Side-chain swaps in an antibody Fv against a bacterial RAMA domain-containing protein

The starting design was an Fv of 228 residues: VH: QVQLVQSGAEVKKPGASVKVSCKAFGYTFTEYVIHWVRQAPGQGLEWVGWIFPKNGLTKYAQKFQGRVTMTRDTSISTAYMELSRLRSDDTAVYYCARLLPKTNYNALAVWGQGTMVTVSS VL: DIQMTQSPSSVSASVGDRVTIACRASQDVSKFLNWYQQRPGKAPQLLIYAASKLQSGVPSRFSGSGSGTDFTLTINSLQPEDFATYYCQQGLYEPWTFGGGTKLEIK

Its target was a bacterial RAMA domain-containing protein, possibly just one domain of it: MAKKSKKFDLTHLVHAGYVKEGQPLYFVSDPSKTCVVTKHPSGEYKVSTDGKQLVTVHAFAQTCLGTEPPDHASKWLRTAENKTLYELWHAEEEESLAA

This is the structural model for those sequences.
């Protein structure tokens, strides 16, 4: 039974099929700042720019902005289809609640 | 030196399309986003969208969604903006611009000279 | 969309004067505020980024300040070449938006 979540979770988005391992994500205001959804040895998903170091969505957004993200960090990364991680997370929650 | 050079002025009738070019010099074209900004006579600046030349990814302001198409030809370091179904209120100077590198504030540091597009019957 | 309100819309001043131009954002944009100068018939040129940082080649008589919603551009000791229109722009949230401009006229 799904319930409304207050906390973004990239691993859940991958398991729910909204994003995929290996999928590129782009910083919303400068797509030249790119990362790739990457599976961590723990089984969780994070992002990487070099295929070696994995960081959280929050850490990547902070690097791109040069400061603590003023909103949810998931608002600062988008897919090639121009959907933010925040929008995907919110859409998943709405579908779960309606079911 | 970094420079953006745009195509010449255009006069169009309502309902037509226009395609403006922006050729980049002095940097690696595929590594930097190109923004398009327009300025109607006597008015301020309005963001139209951007294209990332490496992969062709685009984003358009909602006002232009469905009428604007941005493309590029990486072999000649040139970006294009095409606006269709032109109206008289599309009369403006259209600029291409590139971000100031190595900062996070989305400042447009390099500008093309502008392309005047006049839409009249 | 974030509205950027500039004041005044125009100002008349003499060479040597100190001029200030205000820019207000409808919501908090932190230091993501940039200033442009546009001379008649020319493309805009970046003057100041990050609210207060001078772009390369910009004379030190230009300065910027502010954070959040309230920002100012100051020109000390106005020169004839400073006759132009000045625009602020927020660069935090898409769509990026510009102020309506302030036209600086020399008396």
């Amino acid at each position: 039974m799904a319930k409304k979540s207050k906390k973004f979770d990239l691993t859940h988005l991958v398991h729910a099929g909204y994003v995929k391992e290996g999928q590129p994500l782009y910083f919303v205001s400068d797509p030249s700042k790119t990362c790739v959804v990457t599976k961590h040895p723990s089984g969780e998903y994070k992002v990487s720019t070099d295929g070696k170091q994995l960081v959280t969505v929050h850490a990547f957004a902070q690097t791109c902005l040069g400061t603590e993200p003023p909103d949810h960090a998931s608002k600062w990364l988008r897919t090639a289809e121009n959907k933010t991680l925040y929008e995907l997370w919110h859409a998943e929650e709405e579908e779960s609640l309606a079911a | 030196q970094v420079q953006l050079v745009q195509s010449g002025a255009e006069v169009k009738k309502p309902g037509a399309s226009v395609k403006v070019s922006c050729k980049a010099f002095g940097y690696t074209f595929t590594e930097y986003v190109i923004h398009w900004v327009r300025q109607a006579p006597g008015q301020g600046l309005e963001w139209v969208g951007w294209i990332f030349p490496k992969n062709g990814l685009t984003k358009y302001a909602q006002k232009f969604q469905g009428r604007v198409t941005m493309t590029r030809d990486t072999s000649i370091s040139t970006a294009y903006m095409e606006l269709s179904r032109l109206r008289s209120d599309d009369t403006a100077v259209y600029y291409c611009a590139r971000l100031l590198p190595k900062t996070n504030y989305n400042a447009l540091a390099v500008w093309g000279q502008g392309t005047m597009v006049t839409v009249s019957s | 969309d974030i509205q950027m309100t500039q004041s005044p819309s125009s100002v008349s001043a003499s060479v040597g004067d100190r001029v200030t131009i205000a820019c207000r954002a409808s919501q908090d944009v932190s230091k993501f505020l940039n200033w442009y100068q546009q001379r008649p018939g020319k493309a805009p040129q970046l003057l100041i980024y990050a609210a207060s940082k001078l772009q390369s080649g910009v004379p030190s008589r230009f300065s910027g300040s502010g954070s959040g919603t309230d920002f100012t551009l100051t020109i000390n000791s106005l020169q004839p070449e400073d006759f132009a229109t000045y625009y602020c722009q927020q660069g935090l949230y898409e769509p990026w938006t510009f102020g309506g401009g302030t036209k600086l006229e020399i008396k």

All structures and binding effects here were computed rather than measured, so they could be mistaken. H: and L: mark the binder's heavy and light chains, and unprefixed residues belong to the target. Numbering runs sequentially along each chain, with no antibody scheme.

The Fv sat around the target loop from Ser29 to Lys33. H:Val33, H:Trp50 and H:Phe52 gathered on Pro31, H:Leu99 lay against Asp30, and H:Asn106 and L:Trp96 met Ser29. H:Asn104 hydrogen-bonded to Lys33 and rested on Cys64 and Leu65, while H:Leu57 reached Tyr26 and Ala80. In the light chain, L:Phe32 touched Leu65 and Thr67, and L:Leu92 and L:Tyr93 leaned on Trp76.

Trial 1. The binder was altered by putting lysine in place of L:Tyr93, in CDR-L3. Its predicted grip on the target was thereby greatly loosened. The tyrosine had rested on Trp76 and hydrogen-bonded to Asp71, whereas the variant could not be placed reliably on the target. A flexible, charged chain was probably a poor substitute for a ring against tryptophan, even with an aspartate nearby. The starting design remained the current lead.

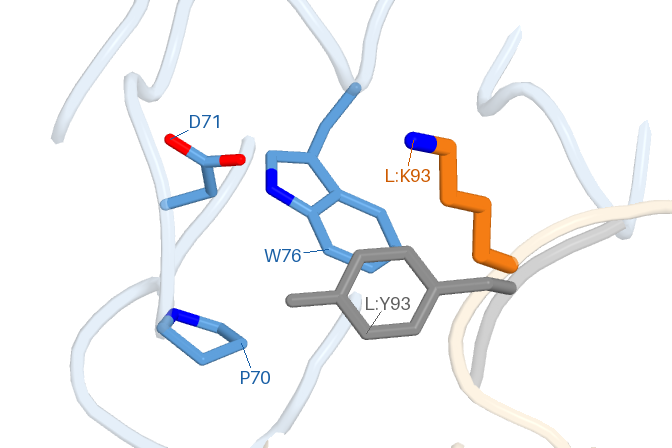
Lysine in place of L:Tyr93, with the old side chain gray, the new one orange, and target residues Pro70, Asp71 and Trp76 blue. Here and below, any dashes link polar atoms that lie close in one sampled model; the text follows the consensus of the predictions, so the two can differ.

Trial 2. Taken alone, the variant with lysine in place of H:Leu99, in CDR-H3, was predicted to bind more tightly than the current lead. Leucine had touched Asp30 without offering its charge a partner. Lysine kept that contact and added a salt bridge, which apparently outweighed the nearby positive charge of Lys33. Elsewhere, H:Asn104 gained a hydrogen bond to the Cys64 backbone, and light-chain contacts with Thr67 and Pro70 fell away. The swap was kept.

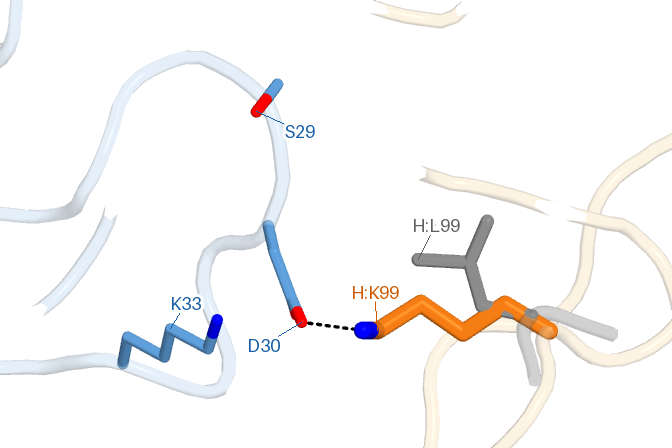
Lysine in place of H:Leu99, with target residues Ser29, Asp30 and Lys33.

Trial 3. Computed binding strength with asparagine in place of L:Asp28, in CDR-L1, seemed level with the current lead. Neither residue made a lasting contact with the target, so removing the charge presumably had little to act on. The aspartate stayed.

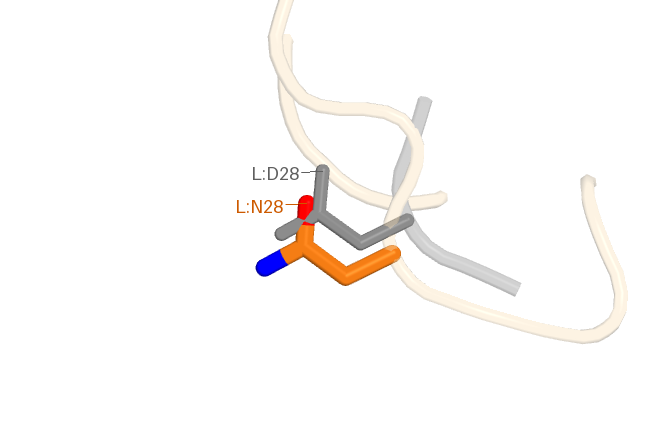
Asparagine in place of L:Asp28, with no target residue near enough to draw.

Trial 4. When aspartate was introduced in place of H:Asn104, in CDR-H3, the modelled complex was weaker. Asparagine had lain against Cys64 and Leu65 and bonded to the Cys64 backbone. Aspartate instead touched Phe27 and hydrogen-bonded to Ser29, with its negative charge close to Asp30. That repulsion and the loss of the old contacts probably cost more than the new ones returned, and the swap was dropped.

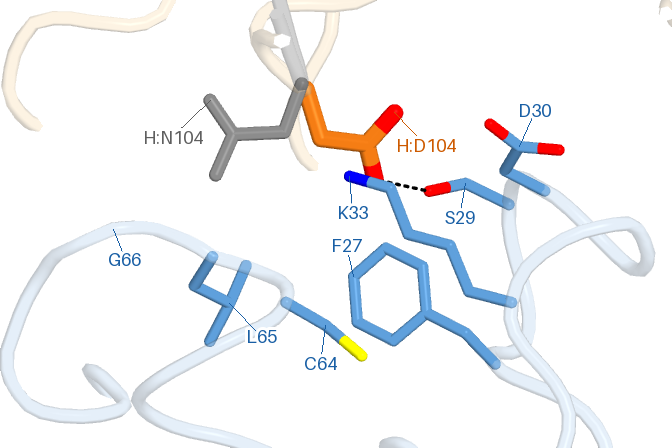
Aspartate in place of H:Asn104, with target residues including Phe27, Ser29, Asp30, Cys64 and Leu65.

Trial 5. Given serine in place of H:Lys99, the variant was expected to fall short of the current lead in binding the target. The salt bridge to Asp30 disappeared, and the short, neutral serine found no consistent partner. As with leucine, this suggested that the position benefited from a positive charge able to reach Asp30. Lysine was retained.

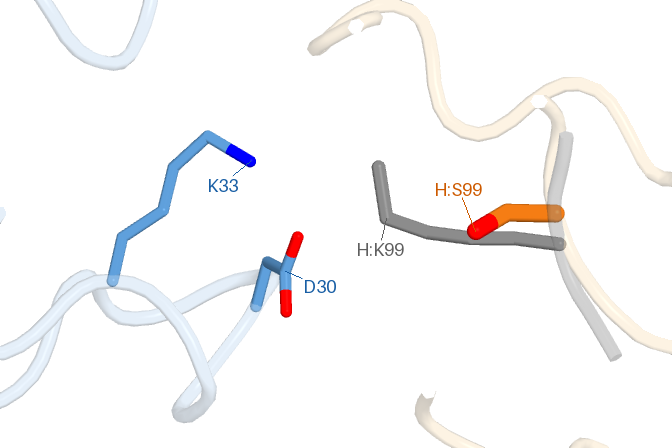
Serine in place of H:Lys99, with target residues Asp30 and Lys33.

Trial 6. With glycine in place of H:Lys102, proline in place of H:Asn104 and phenylalanine in place of L:Trp96, the binder outperformed the current lead in predicted binding. Neither residue at H:102 engaged the target steadily. Proline stayed against Leu65 but gave up the contact and hydrogen bond with Cys64, and phenylalanine sat on Ser29 as tryptophan had. Glycine and proline may have favored a better CDR-H3 shape, but the contacts did not explain the gain, and no single swap could be credited. All three were carried forward.

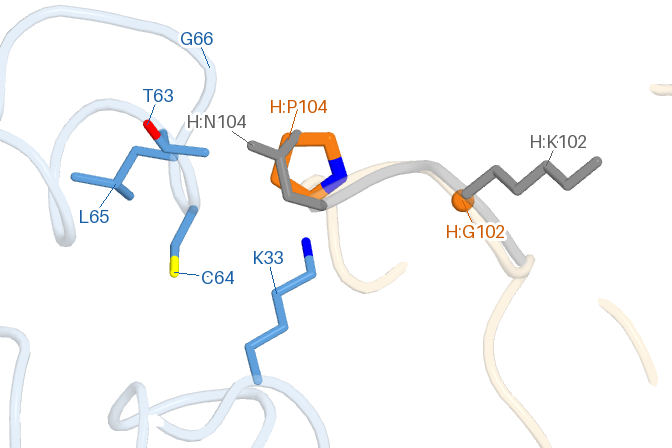
Proline in place of H:Asn104 and glycine in place of H:Lys102, with target residues Lys33 and Thr63 to Gly66.

Trial 7. The new current lead was altered by putting asparagine in place of L:Asp28. Its predicted grip stayed about as it was. As on the earlier background, neither the acid nor the amide held on to any target residue, and the swap was not adopted.

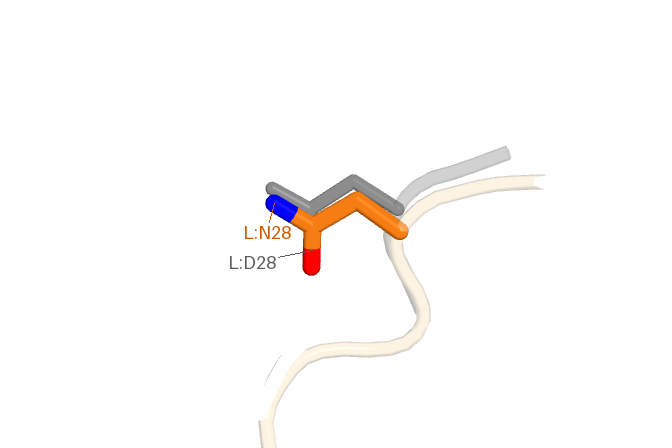
Asparagine in place of L:Asp28, with no target residue within drawing range.

Trial 8. Taken alone, the variant with isoleucine in place of H:Thr58, in CDR-H2, was predicted to bind about as tightly as the current lead. Threonine had only grazed Arg78, while isoleucine hydrogen-bonded to Asn82 through its own backbone. Such a bond does not call for a particular side chain, which may be why the swap mattered little. Threonine stayed.

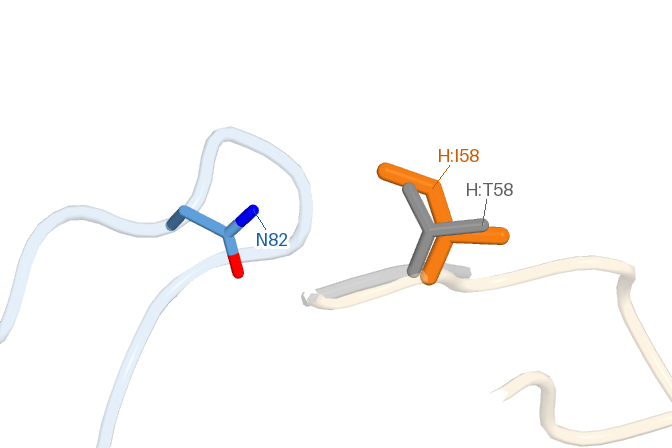
Isoleucine in place of H:Thr58, with target residue Asn82.

Trial 9. Computed binding strength with arginine in place of H:Lys99 seemed lower than for the current lead. Arginine preserved the salt bridge and pressed against Asp30, with its charge near Lys33, and H:Thr58 gained a backbone bond to Asn82. Lysine had also approached Lys33 in an earlier model, so repulsion was not a full explanation. Perhaps the broad guanidinium group fitted less comfortably than lysine's compact amine. The current lead was unchanged.

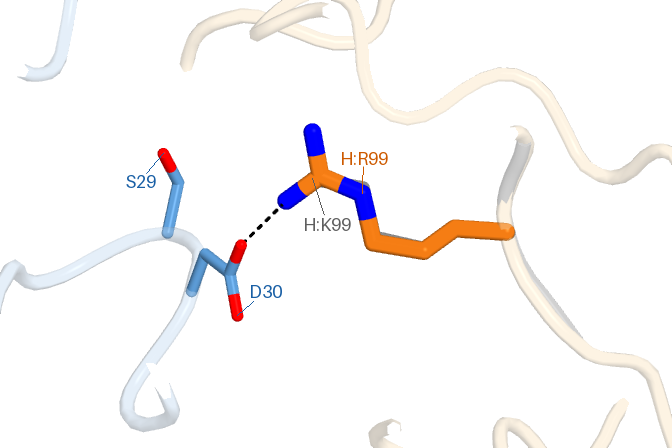
Arginine in place of H:Lys99, with target residues Ser29 and Asp30.

Trial 10. When valine was introduced in place of L:Tyr93, the modelled complex was weaker. Valine still touched Trp76 but could not hydrogen-bond to Asp71. H:Asn106 lost its bond to Ser29, although L:Leu92 picked up a backbone bond there and a contact with Pro70. Together with the lysine result, this suggested that tyrosine's broad ring and polar tip suited the site better than either charge or a small nonpolar group. The swap was discarded.

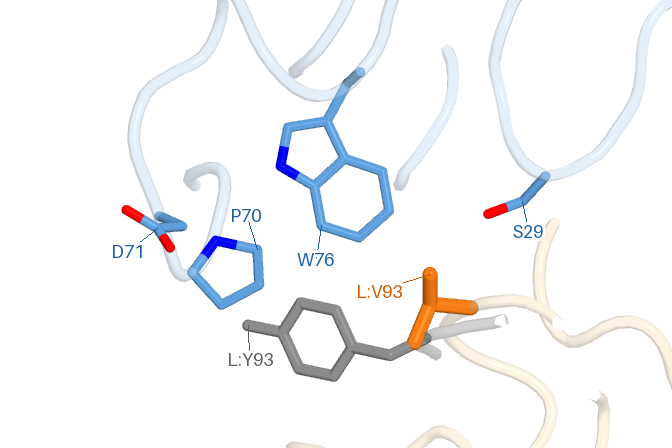
Valine in place of L:Tyr93, with target residues Ser29, Pro70, Asp71 and Trp76.

Trial 11. Given histidine in place of H:Phe52, in CDR-H2, the variant was expected to fall far short of the current lead in binding. Phenylalanine had covered Pro31 and Ser32, and with histidine no dependable bound arrangement emerged. Proline rings sit well against aromatic faces, and the smaller, more polar imidazole probably made a poorer partner. Phenylalanine was kept.

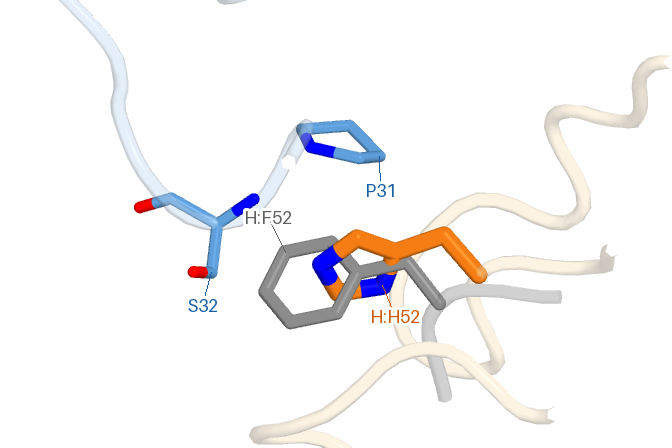
Histidine in place of H:Phe52, with target residues Pro31 and Ser32.

Trial 12. With leucine in place of H:Val33, serine in place of L:Glu94 and tryptophan in place of L:Phe96, the binder underperformed the current lead in predicted binding by a wide margin. Leucine, in CDR-H1, touched Asp30 as well as Pro31. Serine lost glutamate's faint contact with Val28 and Ser29, while tryptophan took over phenylalanine's seat on Ser29. H:Asn106 lost its Ser29 bond, and L:Leu92 met Pro70. Two larger side chains may have crowded the target loop, but the blame could not be divided, and none of the swaps was kept.

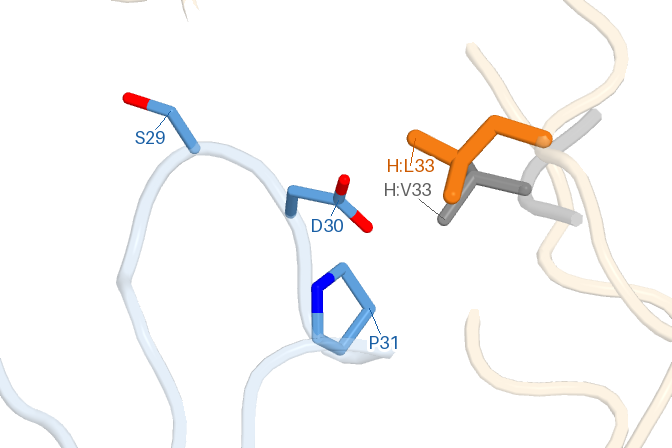
Leucine in place of H:Val33, with target residues Ser29, Asp30 and Pro31.

Trial 13. The binder was altered by putting proline in place of L:Glu94, in CDR-L3. Its predicted grip was thereby tightened. Where glutamate had only brushed Val28 and Ser29, proline settled against both. The backbones of L:Leu92 and H:Thr58 gained hydrogen bonds to Ser29 and Arg78 respectively, and the H:Asn106 bond shifted to the backbone of Ser29. The rigid, nonpolar ring probably fitted this surface and steadied the CDR around it. This variant became the current lead.

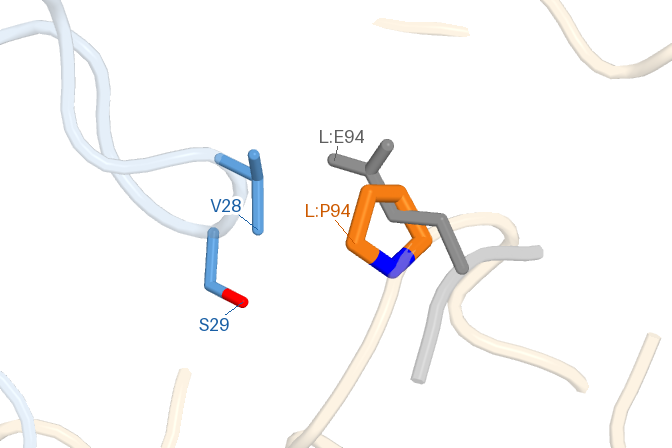
Proline in place of L:Glu94, with target residues Val28 and Ser29.

Trial 14. Taken alone, the variant with leucine in place of H:Pro104 was predicted to bind less tightly than the current lead. Proline had rested on Leu65, but leucine merely skimmed Lys33, Cys64, Leu65 and Gly66, and L:Leu92 came away from Pro70. Nonpolar character alone therefore seemed insufficient, and proline's compact shape or backbone constraint may have mattered. Proline stayed.

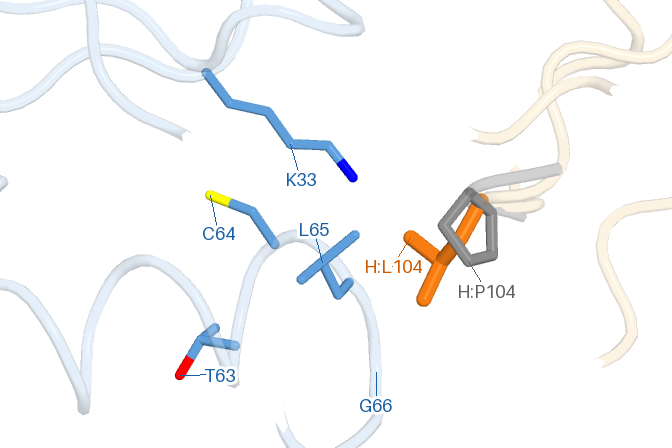
Leucine in place of H:Pro104, with target residues Lys33 and Thr63 to Gly66.

Trial 15. With methionine in place of H:Trp50, alanine in place of H:Phe52 and tyrosine in place of L:Phe96, computed binding strength seemed far lower than for the current lead. Both heavy-chain rings had lain on Pro31, and L:Phe96 on Ser29. The variant's placement was too uncertain to read new contacts from. Stripping the aromatic cover from Pro31 was a plausible cause, in line with trial 11, though the swaps were not tested separately. All three were dropped.

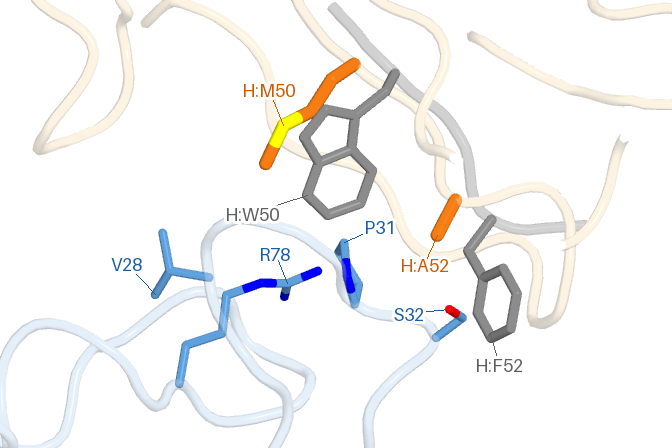
Methionine in place of H:Trp50 and alanine in place of H:Phe52, with target residues Val28, Pro31, Ser32 and Arg78.

Trial 16. When leucine was introduced on its own in place of H:Val33, the modelled complex was weaker. Leucine kept the Pro31 contact and extended to Asp30, but H:Thr58 lost its bond to Arg78, L:Leu92 left Pro70 and L:Tyr93 left Val28. A regained bond from L:Tyr93 to Asp71 did not compensate. The extra bulk probably nudged the target loop out of position, and it may have contributed in trial 12 too. Valine was retained.

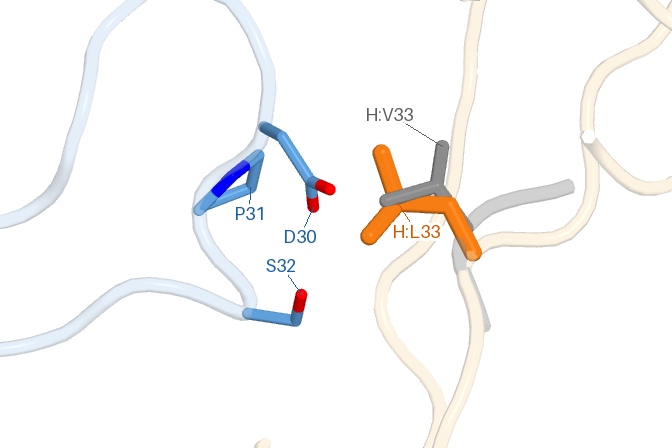
Leucine in place of H:Val33, with target residues Asp30, Pro31 and Ser32.

The best design overall came from trial 13 and carried H:Lys99, H:Gly102, H:Pro104, L:Pro94 and L:Phe96. It was predicted to bind far better than the start, with a confidently modelled interface.

Its sequence was: VH: QVQLVQSGAEVKKPGASVKVSCKAFGYTFTEYVIHWVRQAPGQGLEWVGWIFPKNGLTKYAQKFQGRVTMTRDTSISTAYMELSRLRSDDTAVYYCARKLPGTPYNALAVWGQGTMVTVSS VL: DIQMTQSPSSVSASVGDRVTIACRASQDVSKFLNWYQQRPGKAPQLLIYAASKLQSGVPSRFSGSGSGTDFTLTINSLQPEDFATYYCQQGLYPPFTFGGGTKLEIK

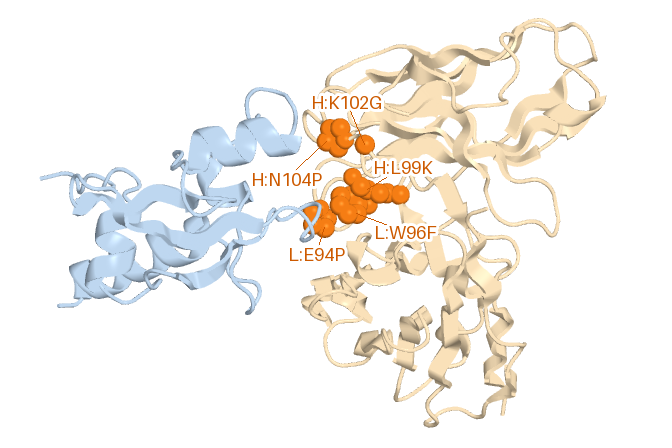
The whole final complex, with the target pale blue, the binder pale orange and the side chains that differ from the start as orange spheres.

For this target, the predictions favored a close fit around the loop from Val28 to Lys33. That meant aromatic rings at H:50 and H:52 and a small valine at H:33 against Pro31, a lysine at H:99 paired with Asp30, and a proline at L:94 on Val28 and Ser29. Beside that loop, they favored tyrosine at L:93 against Trp76, probably for its ring, since the best design lacked the Asp71 bond. Proline at H:104 suited Leu65 better than leucine did, while H:Gly102 and L:Phe96 were supported only as part of a group.

The predictions went against shrinking the rings over Pro31, adding bulk at H:33, putting an acid at H:104 and replacing L:Tyr93 with lysine or valine. At H:99, leucine, serine and even arginine fell behind lysine, so the shape of the side chain appeared to count along with its charge.